The target is a C40 family peptidase from Actinospicaceae.

Target sequence: MITAGAGVAGSSEASAGVRAHHHHARTARHHHHHHEAMVERRPARRPTIVLQPPPSSTSTRGRIALDFAIRQIGKPYVYGGAGPDSYDCSGLTQRAWRAAGVRIPRTTWEQARFGAPVSLDRIQPGDLVIFYADASHVGLYAGDGKVVVAPHQGTYVTVQLMKWMPVHTVRRPG

Starting minibinder sequence: MKELEKKFQDILKRPNYIKDFFKYLKTEQGKKYPKAYKEVKKAFKEVEKFYEKVGIDENHPAYLTLVTMLMKKFLRKIR

Computed backbone of the complex, before any changes:
């Protein structure tokens, strides 16, 4: 079990001394180009390789939130952190959804009751995944059973498998 | 159990901690707990593929977090 809510305030922000810097979200995700007999003499429409149905406004905002969270990978966990330099779990999700133009509550418990409930079989990128029966941890769904999370003191924003932690509820803010 | 956790924590301090973690896990623990070893290795590969797609390499701090979480997962599975 990945321990949620075990985060302690006061990450060491230790710059780690590593030479690698954080990298940003990729511009393409499994993008495949194709199908347009109807490429009318207008600018060729890039094939819409959709990993999710467009145009879902919730999906679109969720993708924006997820892309933001991916750009935070490698930033330290700090209890109470809400960006730009450090995050706790619900601070990361809050800041990510703010980048998508949606205000969500600060705490994990409030986020567990915010937005529309989503069944696991309808989960989409950017959905809030609240973990543990006490709703003590949250991450952003990244597709393919993965979440972007700020786990706890001594760690950094990272990707984990959703199945490592018991899911309490899934919420779609906007 | 505490002895094993301390060994993992020592490994995580090394510059080549990823290689050393999996070497230790495969050789010293894999015979005792092959299912847990395979599960942890598979999880690492899945996240590694995601990181490669978004431009995150093994020098990135996210890898330390990943291996730390895999250590904790392994310890829980063999409990």
């Amino acid at each position: 079990m990945i321990t949620a809510g075990a985060g302690v305030a006061g990450s060491s922000e230790a710059s780690a001394g590593v030479r690698a810097h954080h990298h940003h979200a990729r511009t393409a995700r499994h993008h495949h180009h194709h199908h347009e007999a109807m490429v009318e003499r207008r600018p060729a429409r890039r094939p819409t390789i959709v990993l999710q149905p467009p145009p879902s406004s919730t999906s679109t905002r969720g993708r924006i939130a997820l892309d933001f969270a991916i750009r935070q990978i490698g930033k330290p966990y700090v209890y109470g952190g809400a960006g730009p330099d450090s995050y706790d779990c619900s601070g990361l999700t809050q800041r990510a959804w703010r980048a998508a133009g949606v205000r969500i509550p600060r705490t994990t418990w409030e986020q567990a009751r915010f937005g529309a409930p989503v069944s696991l079989d309808r989960i989409q990128p950017g959905d809030l995944v609240i973990f543990y029966a006490d709703a003590s941890h949250v991450g952003l769904y990244a597709g393919d059973g993965k979440v972007v999370v700020a786990p706890h003191q001594g760690t950094y924003v990272t990707v984990q498998l959703m199945k490592w932690m018991p899911v309490h509820t899934v919420r779609r803010p906007g | 159990m505490k002895e094993l956790e301390k060994k993992f924590q020592d490994i995580l301090k090394r510059p080549n901690y990823i290689k050393d973690f999996f070497k230790y896990l495969k050789t010293e623990q894999g015979k005792k707990y092959p299912k847990a070893y395979k599960e942890v290795k598979k999880a690492f590969k899945e996240v590694e593929k995601f990181y490669e797609k978004v431009g995150i390499d093994e020098n990135h701090p996210a890898y330390l977090t990943l291996v730390t979480m895999l250590m904790k997962k392994f310890l829980r599975k063999i409990r």

All structures and outcomes described here are computed predictions of the binding interface, not measurements.

## Variant 1

Binder Ala43, in helix 3, is mutated to Asp, and predicted binding is much stronger. Alanine packs against target Leu161 and Trp164. Aspartate keeps that packing while adding a salt bridge to target Lys163 and a hydrogen bond to Trp164, and the binder shifts somewhat. A short acidic side chain appears well matched to this pairing of a positive charge and a hydrogen-bond donor. This variant becomes the current lead.

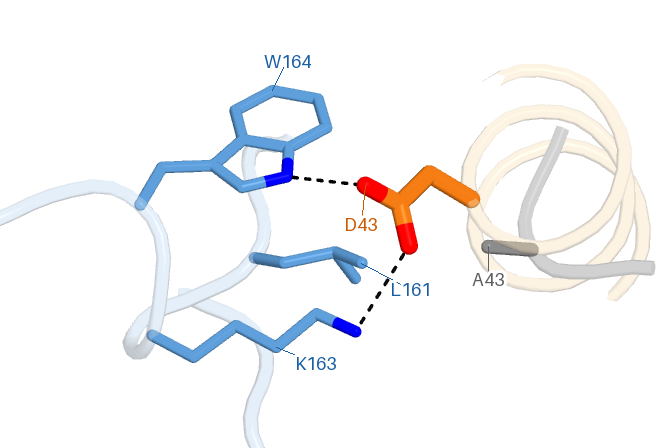
Ala43 to Asp beside target Leu161, Lys163 and Trp164, with the old side chain gray, the new one orange and target residues blue. Throughout, dashed lines are the polar contacts of just the one model drawn; the description keeps to bonds found in a majority of the models.

## Variant 2

Mutating binder Val54 to Leu, Ala62 to Ser, Met69 to Leu and Leu70 to Phe is computed to be unfavorable. Each new side chain keeps its predecessor's partners, and Ser62 adds packing on target Thr158. The binder moves, however, and its Phe50 and Tyr51 lose contact with target Ile70 and Ile73, respectively. That may contribute, but no single mutation can be blamed.

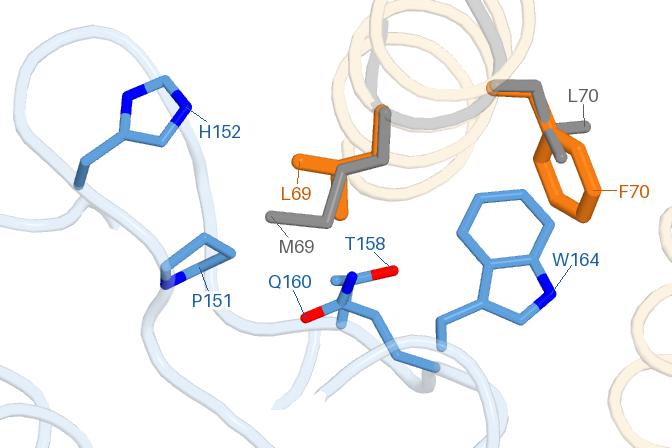
Met69 to Leu and Leu70 to Phe near target Pro151, Gln160 and Trp164, with the old binder laid onto the new pose.

## Variant 3

Binder Ala62 to Gln, in helix 4, is predicted to be very damaging. Alanine hydrogen-bonds to target Thr158 through its backbone. Glutamine also bonds to Thr158 and packs against it and target Ile73, but the binder sits in a different orientation. The longer side chain probably does not fit where the helix lies close to the target.

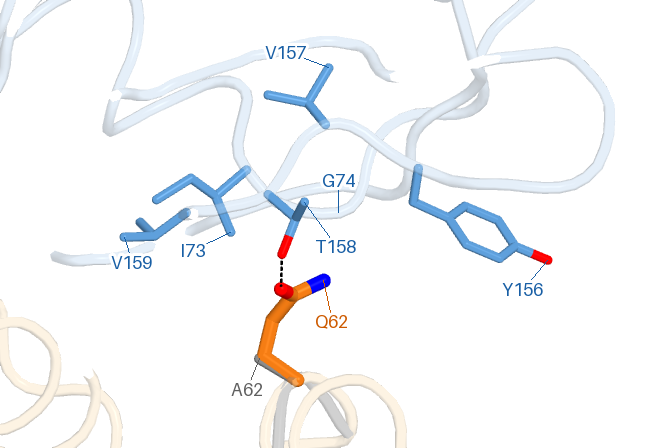
Ala62 to Gln near target Ile73 and Thr158, with the old binder laid onto the new pose.

## Variant 4

With binder Phe50 to Glu, Tyr51 to Ile, Pro61 to Arg and Thr65 to Ser, predicted binding is far weaker. No reliable complex emerges, so the new contacts are unknown. In the current lead, both aromatic rings pack on target Val159, while Pro61 and Thr65 engage target Tyr156. Replacing the rings, one with a charge, plausibly disrupts a largely nonpolar patch.

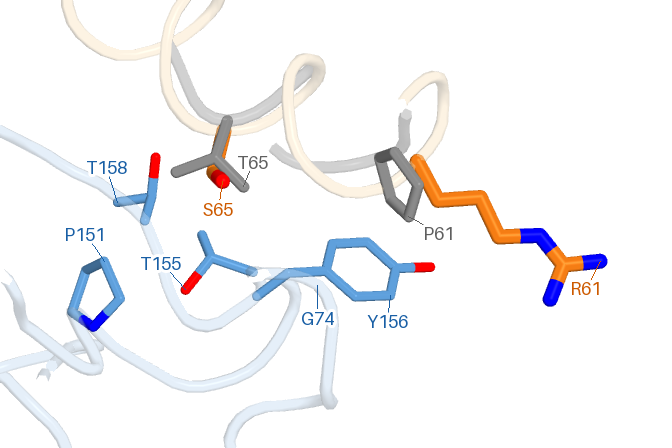
Pro61 to Arg and Thr65 to Ser near target Thr155, Tyr156 and Thr158, with the variant laid onto the earlier design's pose.

## Variant 5

Binder Asp43 to Ser weakens predicted binding. Serine still touches target Trp164 but gives up the hydrogen bond to it, the salt bridge to Lys163 and the packing on Leu161. As the binder shifts, its Lys42 approaches the like charge of target Lys163, and its Glu46 loses a salt bridge to target Lys146. Polarity alone seems insufficient at position 43.

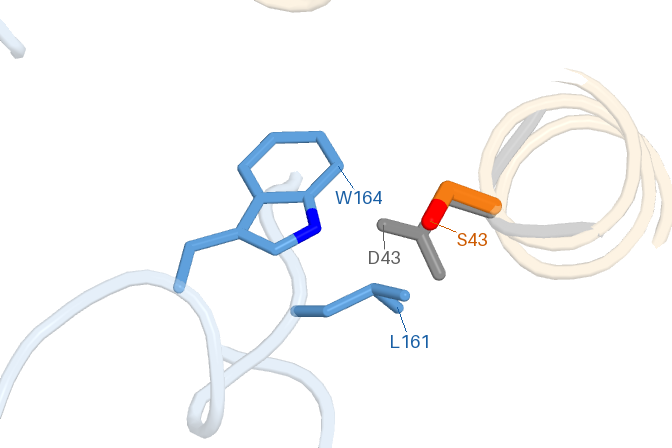
Asp43 to Ser near target Leu161 and Trp164, with the old binder laid onto the new pose.

## Variant 6

Binder Tyr51 to Val, in helix 3, is computed to be unfavorable. Tyrosine packs on target Ile73 and Val159 and hydrogen-bonds to Thr158 and the Val159 backbone. Valine retains only the Val159 packing, and new contacts elsewhere do not compensate. It may be too small to fill this space, although the mutation removes ring and hydroxyl together, leaving their separate roles unresolved.

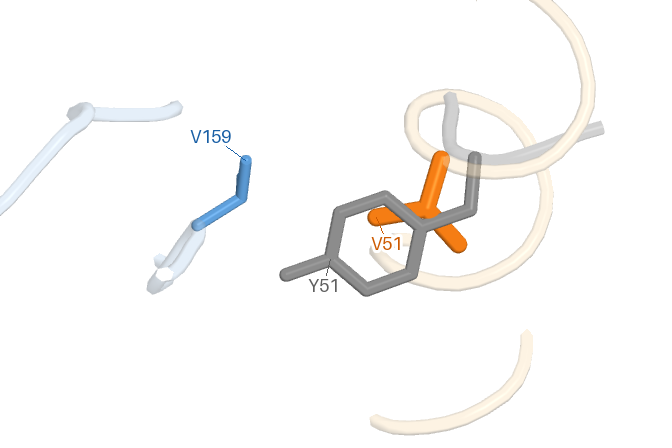
Tyr51 to Val beside target Val159, with the old binder laid onto the new pose.

## Variant 7

The combination of binder Glu46 to Trp, Val47 to Tyr, Phe50 to Ile and Lys72 to Thr is predicted to be severely damaging. The model cannot place this binder with confidence. Tryptophan cannot make the salt bridge from Glu46 to target Lys146, and large rings at 46 and 47 might crowd target Val159 and Leu161. The current lead is unchanged.

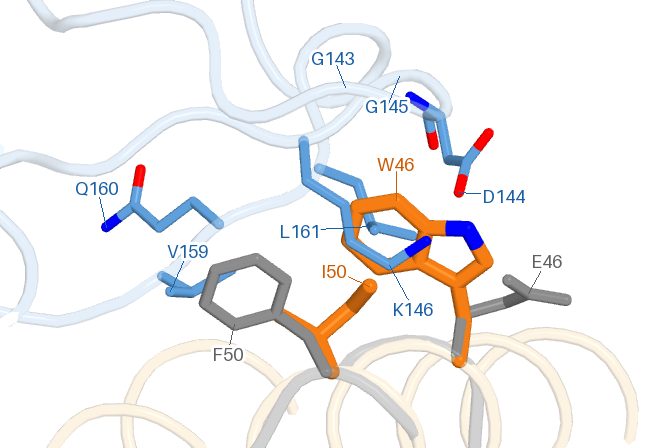
Phe50 to Ile and Glu46 to Trp near target Lys146, Val159 and Leu161, with the variant laid onto the earlier design's pose.

## Variant 8

Binder Val54 to Leu, Thr65 to Ser, Met69 to Gly and Lys73 to Glu together make predicted binding much stronger. Leu54 keeps the contact with target Ile70, and Glu73 the one with target Trp164. Ser65 releases target Thr155 but still packs on Thr158 and hydrogen-bonds to the Tyr156 backbone. Gly69 only grazes the target, whereas methionine packed on its Pro151 and Gln160.

Less bulk may let helix 4 settle better: binder Ala62 now packs on target Thr158, and binder Lys72 on target His152, although binder Phe50 and His60 lose some contacts. Glu73 might also suit the positive charge of target Lys163, though no salt bridge appears. The gain belongs to the set, and all four mutations pass into the current lead.

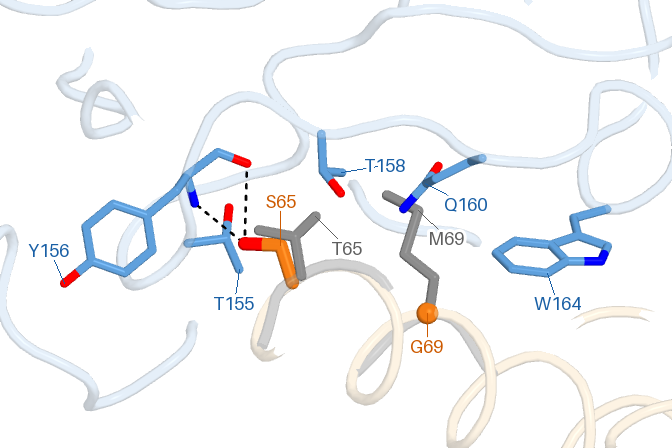
Thr65 to Ser and Met69 to Gly near target Tyr156, Thr158 and Gln160, with the old binder laid onto the new pose.

## Variant 9

Binder Val47 to Pro, Ile56 to Ser, Glu73 to Asp and Arg76 to Pro are computed to be highly unfavorable as a group. The resulting complex is too uncertain to interpret. Prolines at 47 and 76 fall in helices 3 and 4, where they would be expected to disrupt backbone hydrogen bonding. Serine also removes the nonpolar loop side chain that rests on target Ile73.

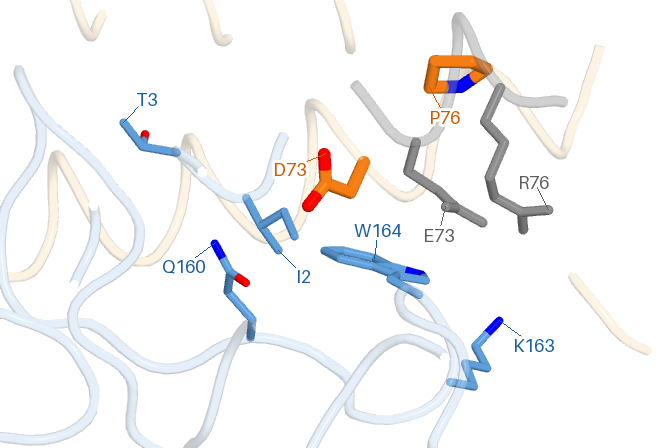
Glu73 to Asp and Arg76 to Pro near target Lys163 and Trp164.

## Variant 10

Predicted binding is weaker when binder Val47 becomes Gln. Valine packs on target Val159 and Leu161; glutamine keeps Leu161 but trades the Val159 packing for a hydrogen bond to its backbone. Binder Glu46 and Tyr51 also lose packing contacts as the helix shifts. The new bond apparently does not repay the loss of a compact nonpolar fit.

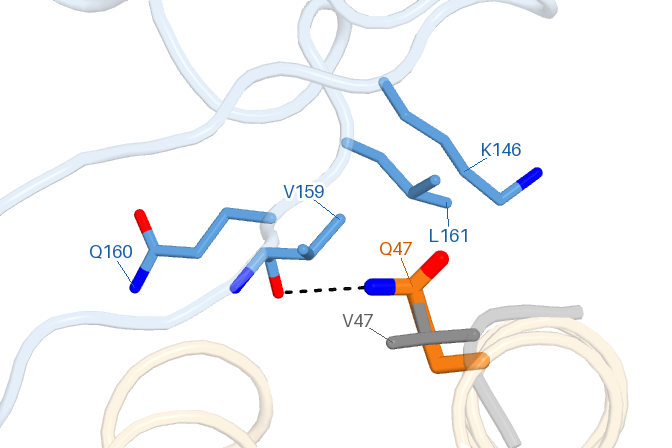
Val47 to Gln beside target Val159 and Leu161.

## Variant 11

Binder Ser65 to Ile is predicted to be strongly damaging. Isoleucine packs on target Thr155 and Thr158 but has no hydroxyl to bond with the Tyr156 backbone, as serine and threonine both do. The binder shifts, and its Asp43 loses hold of target Trp164. A small hydrogen-bonding residue at 65 therefore seems to help position the wider interface.

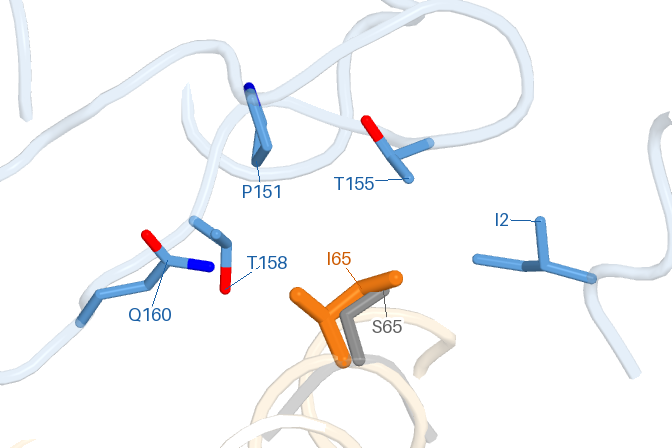
Ser65 to Ile near target Thr155 and Thr158, with the old binder laid onto the new pose.

## Variant 12

Binder Asp43 to Trp greatly weakens predicted binding. Tryptophan packs against target Leu161, Lys163 and Trp164, but aspartate's salt bridge and hydrogen bond disappear, as does the salt bridge from binder Glu46 to target Lys146. Taken with alanine and serine, this suggests that position 43 benefits from a carboxylate, for which bulk is no substitute.

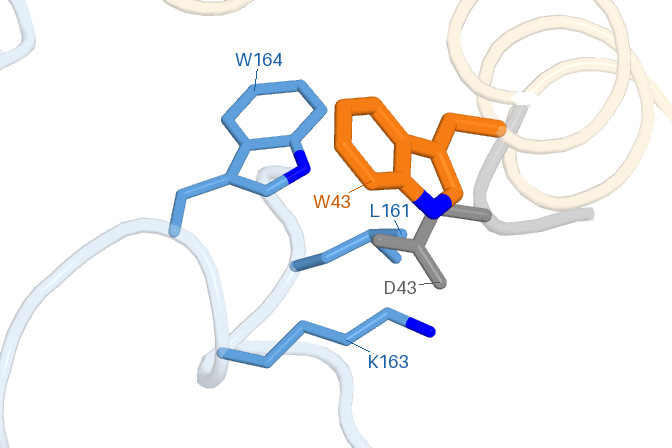
Asp43 to Trp beside target Leu161, Lys163 and Trp164.

## Variant 13

With binder Gln9 to Met, Asp43 to Phe, Lys72 to Tyr and Glu73 to Gln, the computed result is very unfavorable. No dependable binding arrangement is found. Gln9, in helix 1, has no steady target contact, whereas Lys72 hydrogen-bonds to target His152. Losing Asp43 is a likely contributor given the single mutations there, but the effects cannot be separated.

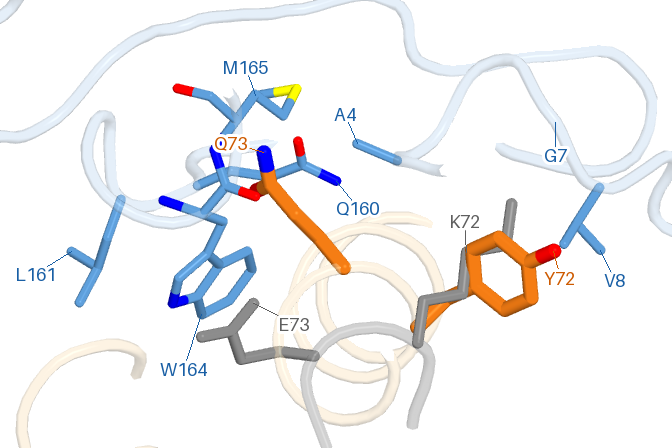
Glu73 to Gln and Lys72 to Tyr near target Gln160, Trp164 and Met165, with the variant laid onto the earlier design's pose.

## Variant 14

Binder Phe50 to Leu, His60 to Met, Gly69 to Trp and Arg76 to Tyr give far weaker predicted binding. Leu50 keeps its contacts with target Lys146 and Val159, but Met60 loses target Ile73, and Tyr76 makes no steady contact. Trp69 packs on target His152, Gln160, Trp164 and Met165, while binder Lys72 stops packing on His152. The large ring may displace helix 4, though it is not tested alone.

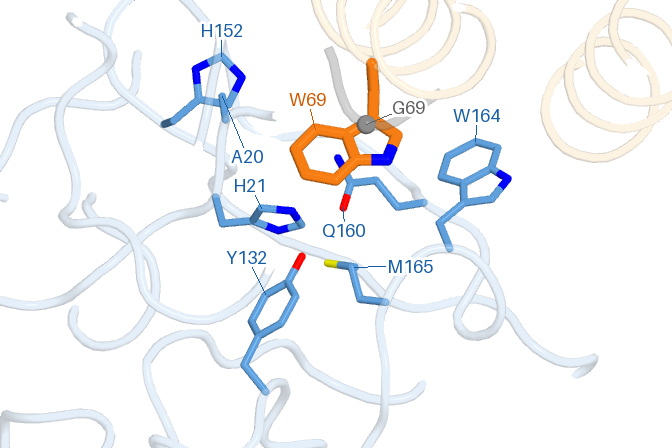
Gly69 to Trp among target His152, Gln160, Trp164 and Met165.

## Variant 15

Mutating binder Tyr51 to Phe, Thr68 to Asp, Met71 to Gln and Arg79 to Gln is predicted to be advantageous. Asp68 hydrogen-bonds to target His152, which threonine only brushed. Binder Leu64 and Leu66 gain packing on target Tyr156 and Trp164, respectively, while positions 71 and 79 still lack steady contacts. Like valine earlier, Phe51 packs only on target Val159, so tyrosine's hydrogen bonds are dispensable in this combination. The retained ring or Asp68 may explain the different outcome, but neither is isolated. All four mutations are kept.

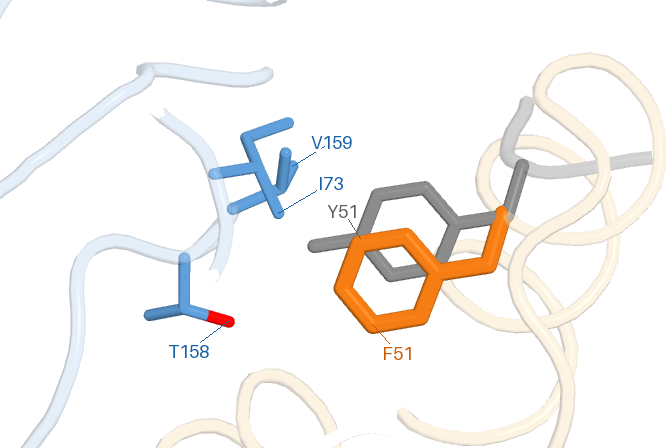
Tyr51 to Phe near target Ile73, Thr158 and Val159.

## What the target favors

Variant 15 is the best design overall, with a confidently modelled interface and much stronger predicted binding than the starting minibinder.

Final sequence: MKELEKKFQDILKRPNYIKDFFKYLKTEQGKKYPKAYKEVKKDFKEVEKFFEKLGIDENHPAYLSLVDGLQKEFLRKIQ

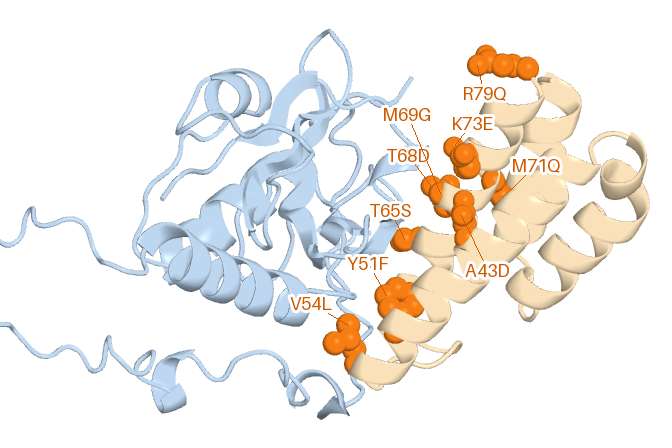
The final complex, with the target pale blue, the binder pale orange and side chains that differ from the start as orange spheres.

On binder helix 3, the predictions favor Asp43 against target Lys163 and Trp164, with Glu46 pairing with target Lys146. Nonpolar side chains suit the patch around target Val159 and Leu161: compact Val47 and, less certainly, aromatic rings at 50 and 51. Binder Leu54 and Ile56 extend this packing to target Ile70 and Ile73.

On helix 4, they favor small Ala62 against target Thr158 and a hydroxyl at 65 for the target Tyr156 backbone. With support only from combined mutations, they also favor Gly69, Asp68 bonding to target His152 alongside binder Lys72, and Glu73 joining binder Leu66 and Leu70 around target Trp164.

The predictions argue against removing the charge at 43, making 47 polar, shrinking 51, enlarging 62 or 65, and probably placing proline within the helices. Added contacts tend not to help when they cost established hydrogen bonds, salt bridges or close packing.